The target is the ribosomal processing cysteine protease Prp.

Target sequence: MIQATFIRRKGILESVELTGHAGSGEYGFDIVCAAVSTLSMNLVNALEVLADCTVSLQMDEFDGGYMKIDLSYITNKSDEKVQLLFEAFLLGITNLAENSPEFVTAKIMTQ

Starting nanobody, numbered sequentially along the chain: EVQLLESGGGLVQAGDSLRLSCAASGRTLGYYVVGWFRQAPGKEREFVAAISLFGGNTYYADSVKGRFTISRDNAKNTVYLQMNSLKPEDTAIYYCAAINDIKDDDFSTAEQYQYWGQGTQVTVSS

Computed backbone of the complex, before any changes:
Amino acid sequence: MIQATFIRRKGILESVELTGHAGSGEYGFDIVCAAVSTLSMNLVNALEVLADCTVSLQMDEFDGGYMKIDLSYITNKSDEKVQLLFEAFLLGITNLAENSPEFVTAKIMTQ
Amino acid sequence: EVQLLESGGGLVQAGDSLRLSCAASGRTLGYYVVGWFRQAPGKEREFVAAISLFGGNTYYADSVKGRFTISRDNAKNTVYLQMNSLKPEDTAIYYCAAINDIKDDDFSTAEQYQYWGQGTQVTVSS
């Protein structure tokens, strides 16, 4: 089960934390893990290249199943481009959660 | 945890070039902002250059713009500092540093870098 937790403060998406196990061996789960990983890395790259926003990226490379993308301390986090890219990621993850509820859950924490 | 090792320092003449390397082990360096800092005897540690995640954006101190180039080779897990038109004022120990838990988007701030190499000496004689 992949769990995605988004933090939104005063209407601004500031972070996402992704937890769950990679490489479970189940066919449907491996496809969903690849989709989440691809969407996540695209977000990081797009923020940097298209929106001049360098985020914190924390990953567990050994066990897998952990990633945190965090722009809480980034000066331009409220820029329209930054938020549009992050909202597109949220949309992609929530669509995965709706279509694959056995493998992905998504939660938004509003603060 | 990432481990950083600088190499490529040495003694050169004014006007010469050097390329410093910062090789990483333990972690993929592309997930880090990587910076070069330098410290001359009796002076404070000084920002030189930084490169963002996956080689996106580059940043330079005014004193080195146009002479130094920072780059990254993700296949070799290495960041480079190409130093051209060296001056005696460039004499220092050069340190590679990295961070992935960013608290300030001013990458010239040495205090936020959590991982540091041991340094490599660059000496530029007249």

All structures and effects described here were computed, and none was measured by experiment.

## Step 1: S52->T and F54->H

In the binder's CDR2, S52 hydrogen-bonded to the target's E48, while F54 rested against M41 and N45 on the same helix. Where S52->T and F54->H were made together, predicted affinity fell sharply.

The variant had no reliable pose. A bulkier residue at 52 or a more polar ring at 54 could each have disturbed the fit.

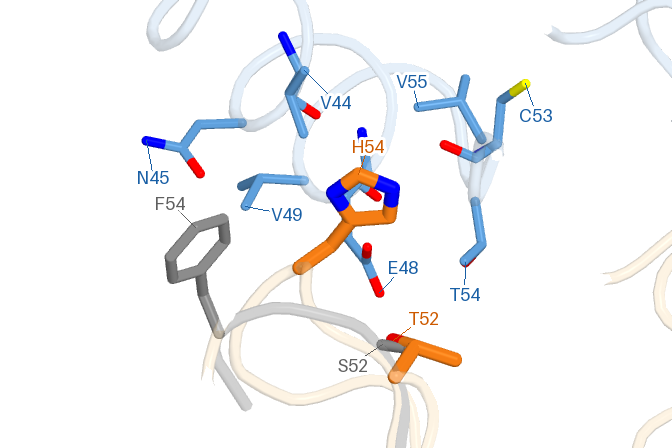
S52->T and F54->H overlaid on the earlier pose near the target's N45 and E48, with old side chains gray, new ones orange and target residues blue. Each close-up shows one of several predicted models, with close polar atoms joined by dashes; the text counts only contacts that most of the models share.

## Step 2: E111->S

E111, in CDR3, had no consistent contact with the target. If E111->S was introduced, binding was predicted to weaken greatly.

No dependable pose emerged, and the contacts do not explain why. The glutamate may have helped shape the loop.

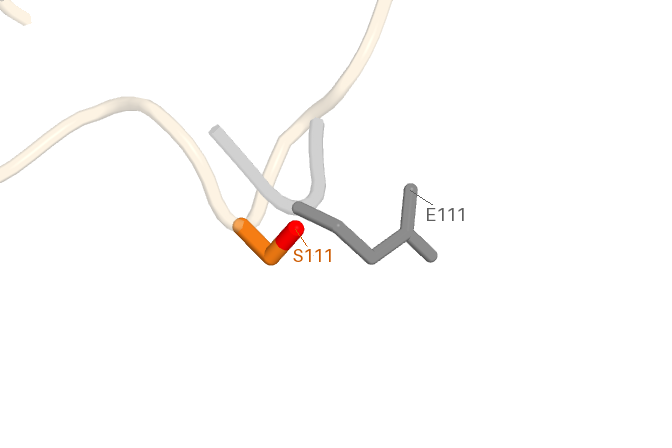
E111->S, with no target residue close enough to draw.

## Step 3: F107->V

F107, also in CDR3, lay against the target's loop residue T54. The computed call on F107->V: far worse.

The binder could no longer be placed with confidence. Valine was probably too short to cover the surface the ring had covered.

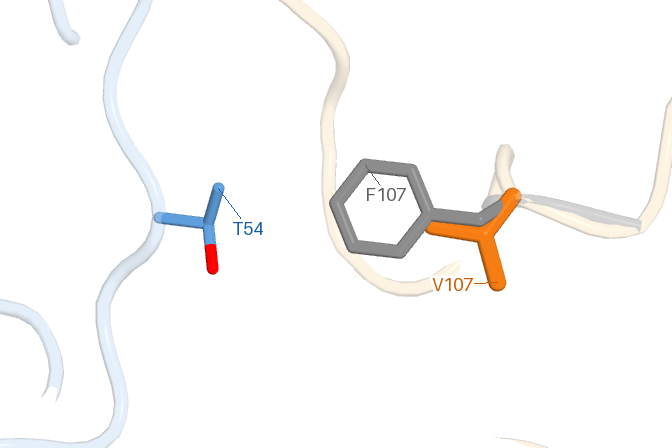
F107->V overlaid on the earlier pose beside the target's T54.

## Step 4: I102->T

I102 in CDR3 met the target's strand residue S56 through both packing and a backbone hydrogen bond. Of the current lead and the I102->T variant, the better predicted binder was the lead, by a wide margin.

The variant's pose was uncertain. Threonine keeps isoleucine's branching but is smaller and carries a hydroxyl, which may have been unwelcome in a packed position.

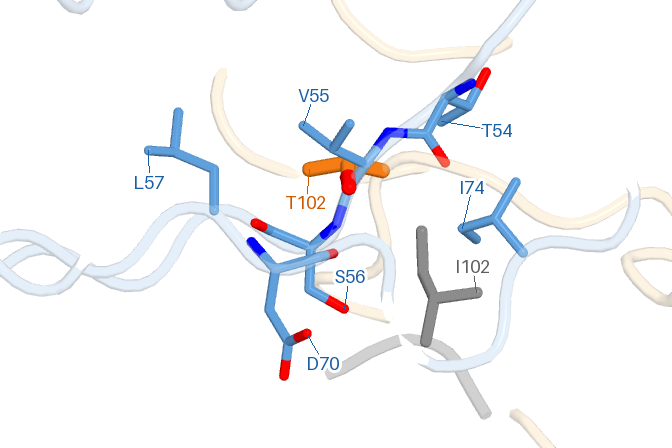
I102->T overlaid on the earlier pose near the target's V55, S56 and I74.

## Step 5: Y31->F

Y31 in CDR1 nestled against the target's M41, L57 and M59. In the Y31->F variant, modelled recognition of the target was much poorer.

No convincing complex formed in the prediction. Only a hydroxyl had been removed, and it had no identified hydrogen bond to the target, so the contacts leave this loss unexplained.

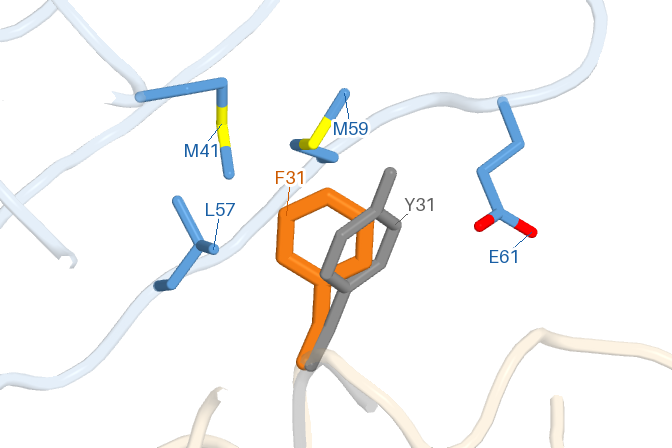
Y31->F overlaid on the earlier pose among the target's M41, L57, M59 and E61.

## Step 6: N57->F

The binder's N57, in CDR2, only grazed the target's E48 and D52. Think of N57->F as a large downgrade to predicted binding.

This variant also lacked a trustworthy pose. A rigid aromatic ring may have needed more room than the spot offered.

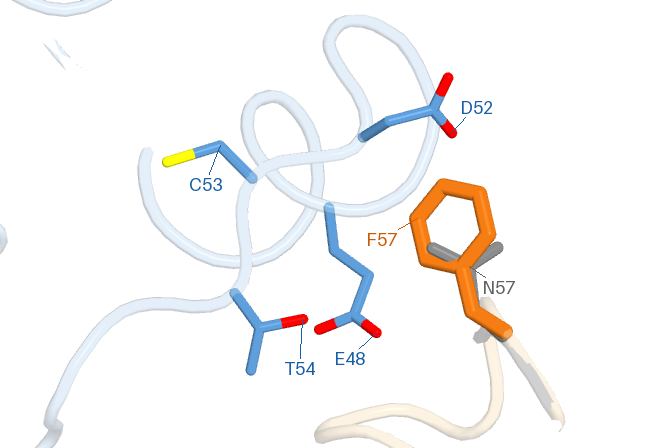
N57->F overlaid on the earlier pose near the target's E48 and D52.

## Step 7: N57->I and I99->L

This step paired another replacement of the lightly touching N57 with one at I99, a CDR3 residue without steady target contact. Where N57->I and I99->L were made, predicted affinity climbed steeply, and the variant became the current lead.

I57 packed against the target's E48 and D52, while L99 still made no steady contact. Elsewhere in CDR2, S52 gained packing against E48, F54 gained a backbone hydrogen bond to it, and L53 traded contact with the target's T54 for L57. An aliphatic side chain plausibly seated the loop better, though the credit cannot be divided between the two replacements.

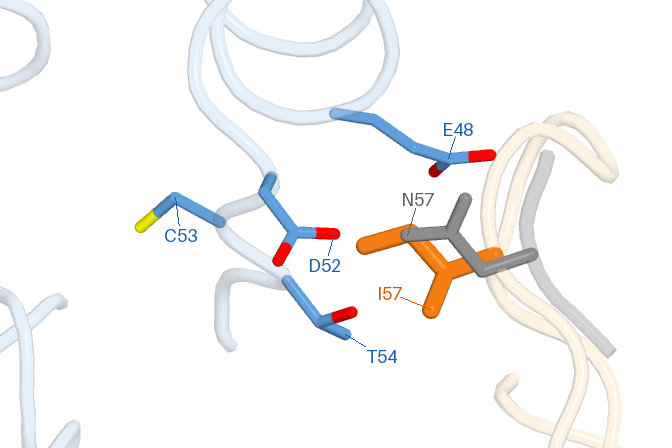
N57->I beside the target's E48, D52, C53 and T54.

## Step 8: G55->P and D104->M

G55 in CDR2 made a backbone hydrogen bond to the target's E48, and D104 in CDR3 just brushed its Y73. If G55->P and D104->M were both introduced, binding was expected to weaken severely.

No pose could be trusted. Proline lacks a backbone NH and restricts the loop's shape, making it a natural suspect, but D104->M may also have contributed.

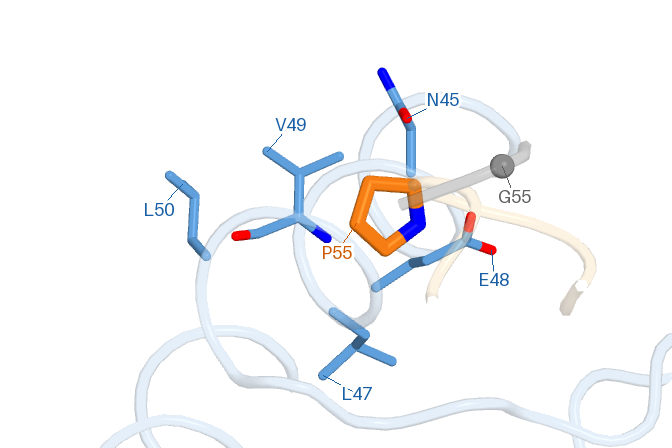
G55->P overlaid on the earlier pose near the target's N45, E48 and V49.

## Step 9: G55->S

Here G55, with its backbone bond to the target's E48, was changed alone. The predicted call on G55->S: much worse.

Again the binder found no settled placement. Serine retains the NH, so this turn probably needed glycine's tiny size or its unusual backbone angles.

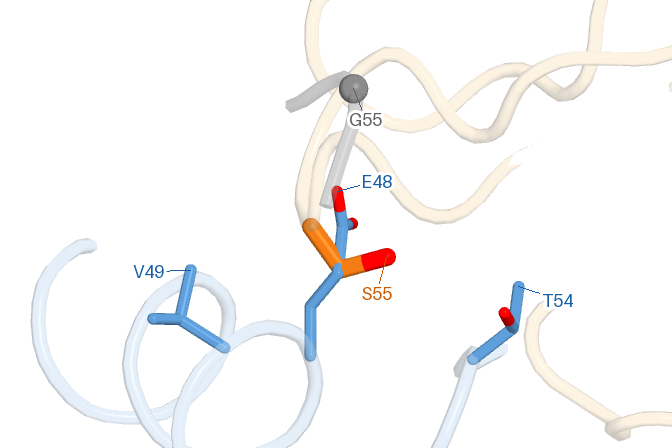
G55->S overlaid on the earlier pose near the target's E48 and V49.

## Step 10: I102->K

In the current lead, I102 kept its backbone bond to the target's S56 and packed against both S56 and I74. Between the lead and the I102->K variant, the prediction strongly favored the lead.

The lysine variant gave no reliable pose. As with threonine, polarity seemed a poor match here, this time with a charge and extra length.

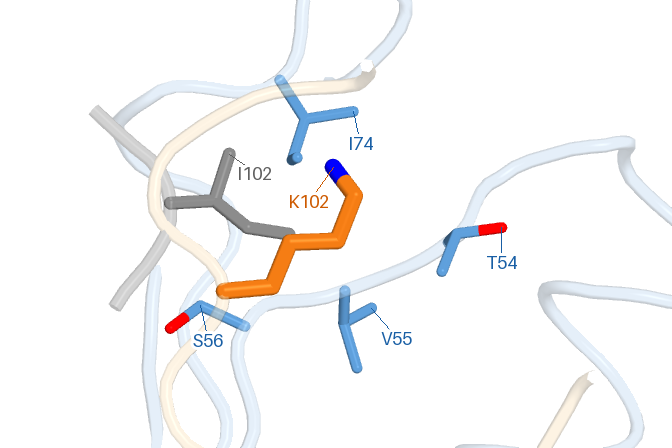
I102->K near the target's V55, S56 and I74.

## Step 11: I102->V

The next replacement shortened I102, the neighbor of the target's S56 and I74, by one carbon. In the I102->V variant, predicted recognition was essentially intact, and the current lead stayed in place.

V102 lost the I74 contact but kept both interactions with S56. Valine is close to threonine in shape, which suggests that nonpolar character mattered more than reach.

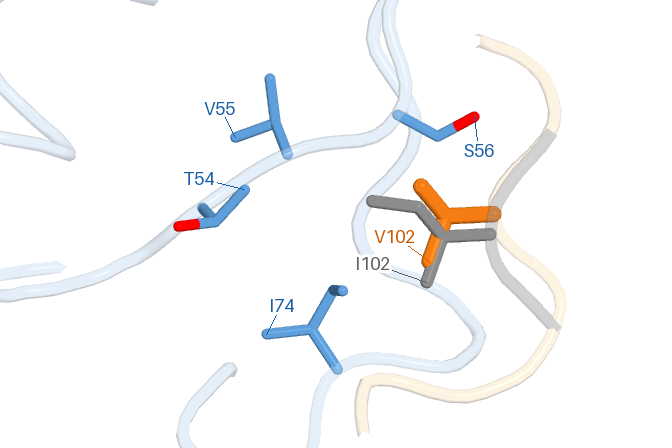
I102->V near the target's V55, S56 and I74.

## Step 12: G56->F and D105->S

The binder's G56 made a backbone hydrogen bond to the target's E48. In CDR3, D105 packed against the target's I74 and T75 and hydrogen-bonded to T75, including its backbone. Think of G56->F with D105->S as a major setback for modelled binding.

The pose became uncertain. The ring may have crowded the helix, serine may have fallen short of T75, or both.

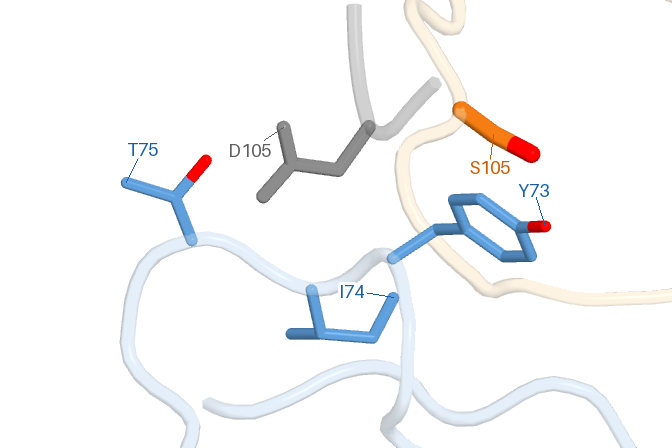
D105->S overlaid on the earlier pose near the target's Y73, I74 and T75.

## Step 13: S52->T

S52 now both hydrogen-bonded to the target's E48 and packed against it. Where S52->T was made alone, computed affinity dropped steeply.

No credible pose remained. Threonine keeps the hydroxyl, so its extra methyl group probably did not fit. This replacement could have accounted for the loss in step 1, leaving the effect of F54->H unknown.

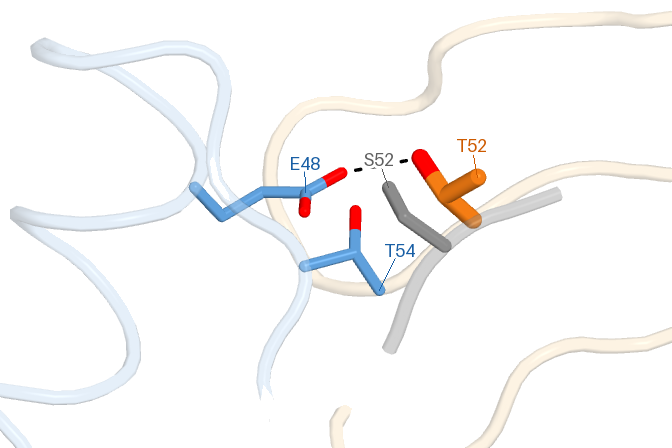
S52->T beside the target's E48 and T54.

## Step 14: G56->A

G56 in CDR2 held the target's E48 through its backbone alone. If G56->A was introduced, binding was predicted to improve, and this variant became the current lead.

A56 kept the hydrogen bond and added packing against E48 and V49. Its methyl group apparently filled a small space against the helix, one that may have been too tight for phenylalanine.

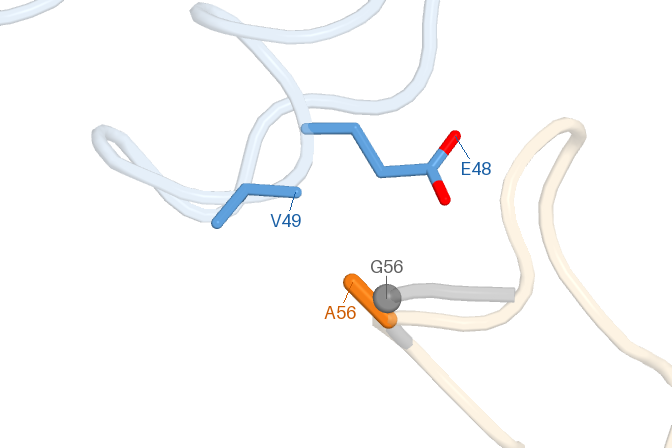
G56->A beside the target's E48 and V49.

## Step 15: R27->I

R27 in CDR1 hydrogen-bonded to the backbone of the target's M59. The computed call on R27->I: better, making this the current lead.

I27 gave up that bond and only skimmed the target's E61, but the neighboring binder residue T28 gained a hydrogen bond to E61. The benefit may therefore have come from a shift in the loop more than from isoleucine's own contact.

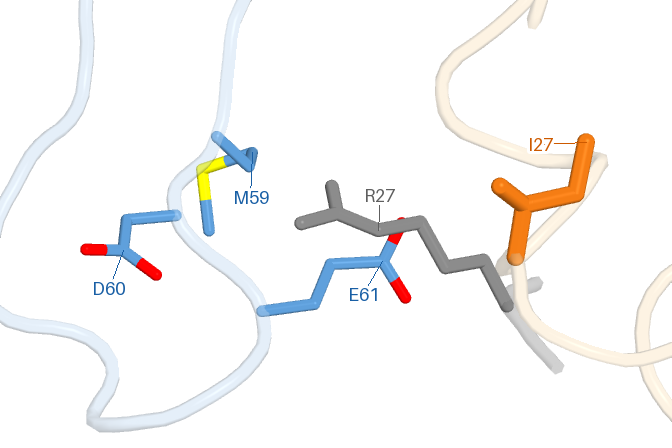
R27->I near the target's M59, D60 and E61.

## Step 16: I57->L

The binder's I57 packed against the target's E48, D52 and C53. Of the current lead and the I57->L variant, neither was the clearly better predicted binder, so the lead was kept.

L57 retained D52 and C53 but lost E48. The position seemed to accept either medium-sized aliphatic side chain, although phenylalanine had fared badly in the starting design.

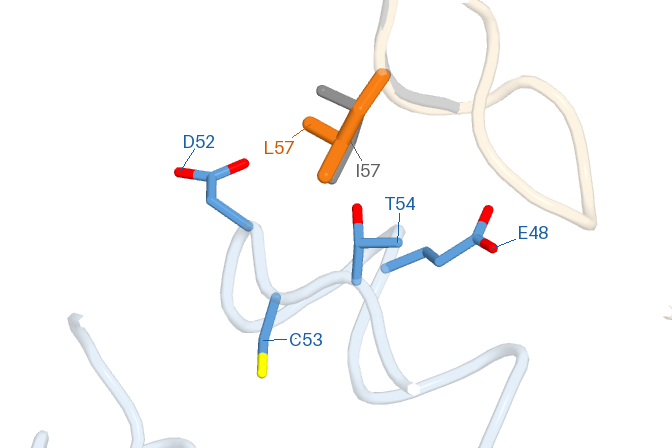
I57->L beside the target's E48, D52, C53 and T54.

## What the predictions favor

The best design carried R27->I, G56->A, N57->I and I99->L. It had a confidently modelled interface and was predicted to bind far better than the starting nanobody.

Final sequence: EVQLLESGGGLVQAGDSLRLSCAASGITLGYYVVGWFRQAPGKEREFVAAISLFGAITYYADSVKGRFTISRDNAKNTVYLQMNSLKPEDTAIYYCAALNDIKDDDFSTAEQYQYWGQGTQVTVSS

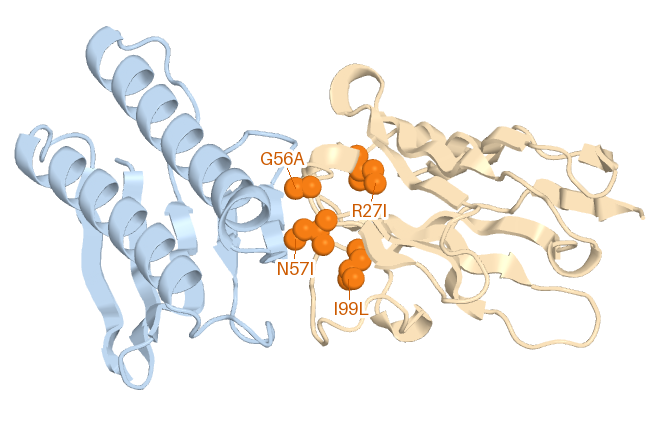
The final complex, with the target pale blue, the binder pale orange and side chains that differ from the start as orange spheres.

The predictions favor a CDR2 fitted closely around the target's E48, with hydrogen bonds from S52 and the backbone of binder residues 53 to 56. That fit calls for serine at 52, glycine at 55, alanine at 56 and isoleucine or leucine at 57, while F54 covers the adjoining helix surface.

In CDR1, they favor tyrosine at 31 against the target's M41, L57 and M59, and isoleucine at 27 with T28 bonding to the target's E61. In CDR3, they favor isoleucine or valine at 102 against the target's S56, and phenylalanine at 107 against its T54. D105 supplies hydrogen bonds to the target's T75, though it was never tested alone.

The changes to avoid are added bulk at binder positions 52 and 55, an aromatic ring at 57, polar or charged side chains at 102, and trimming Y31 or F107. E111 is also best kept, since replacing it hurt predicted binding even though it had no steady contact with Prp.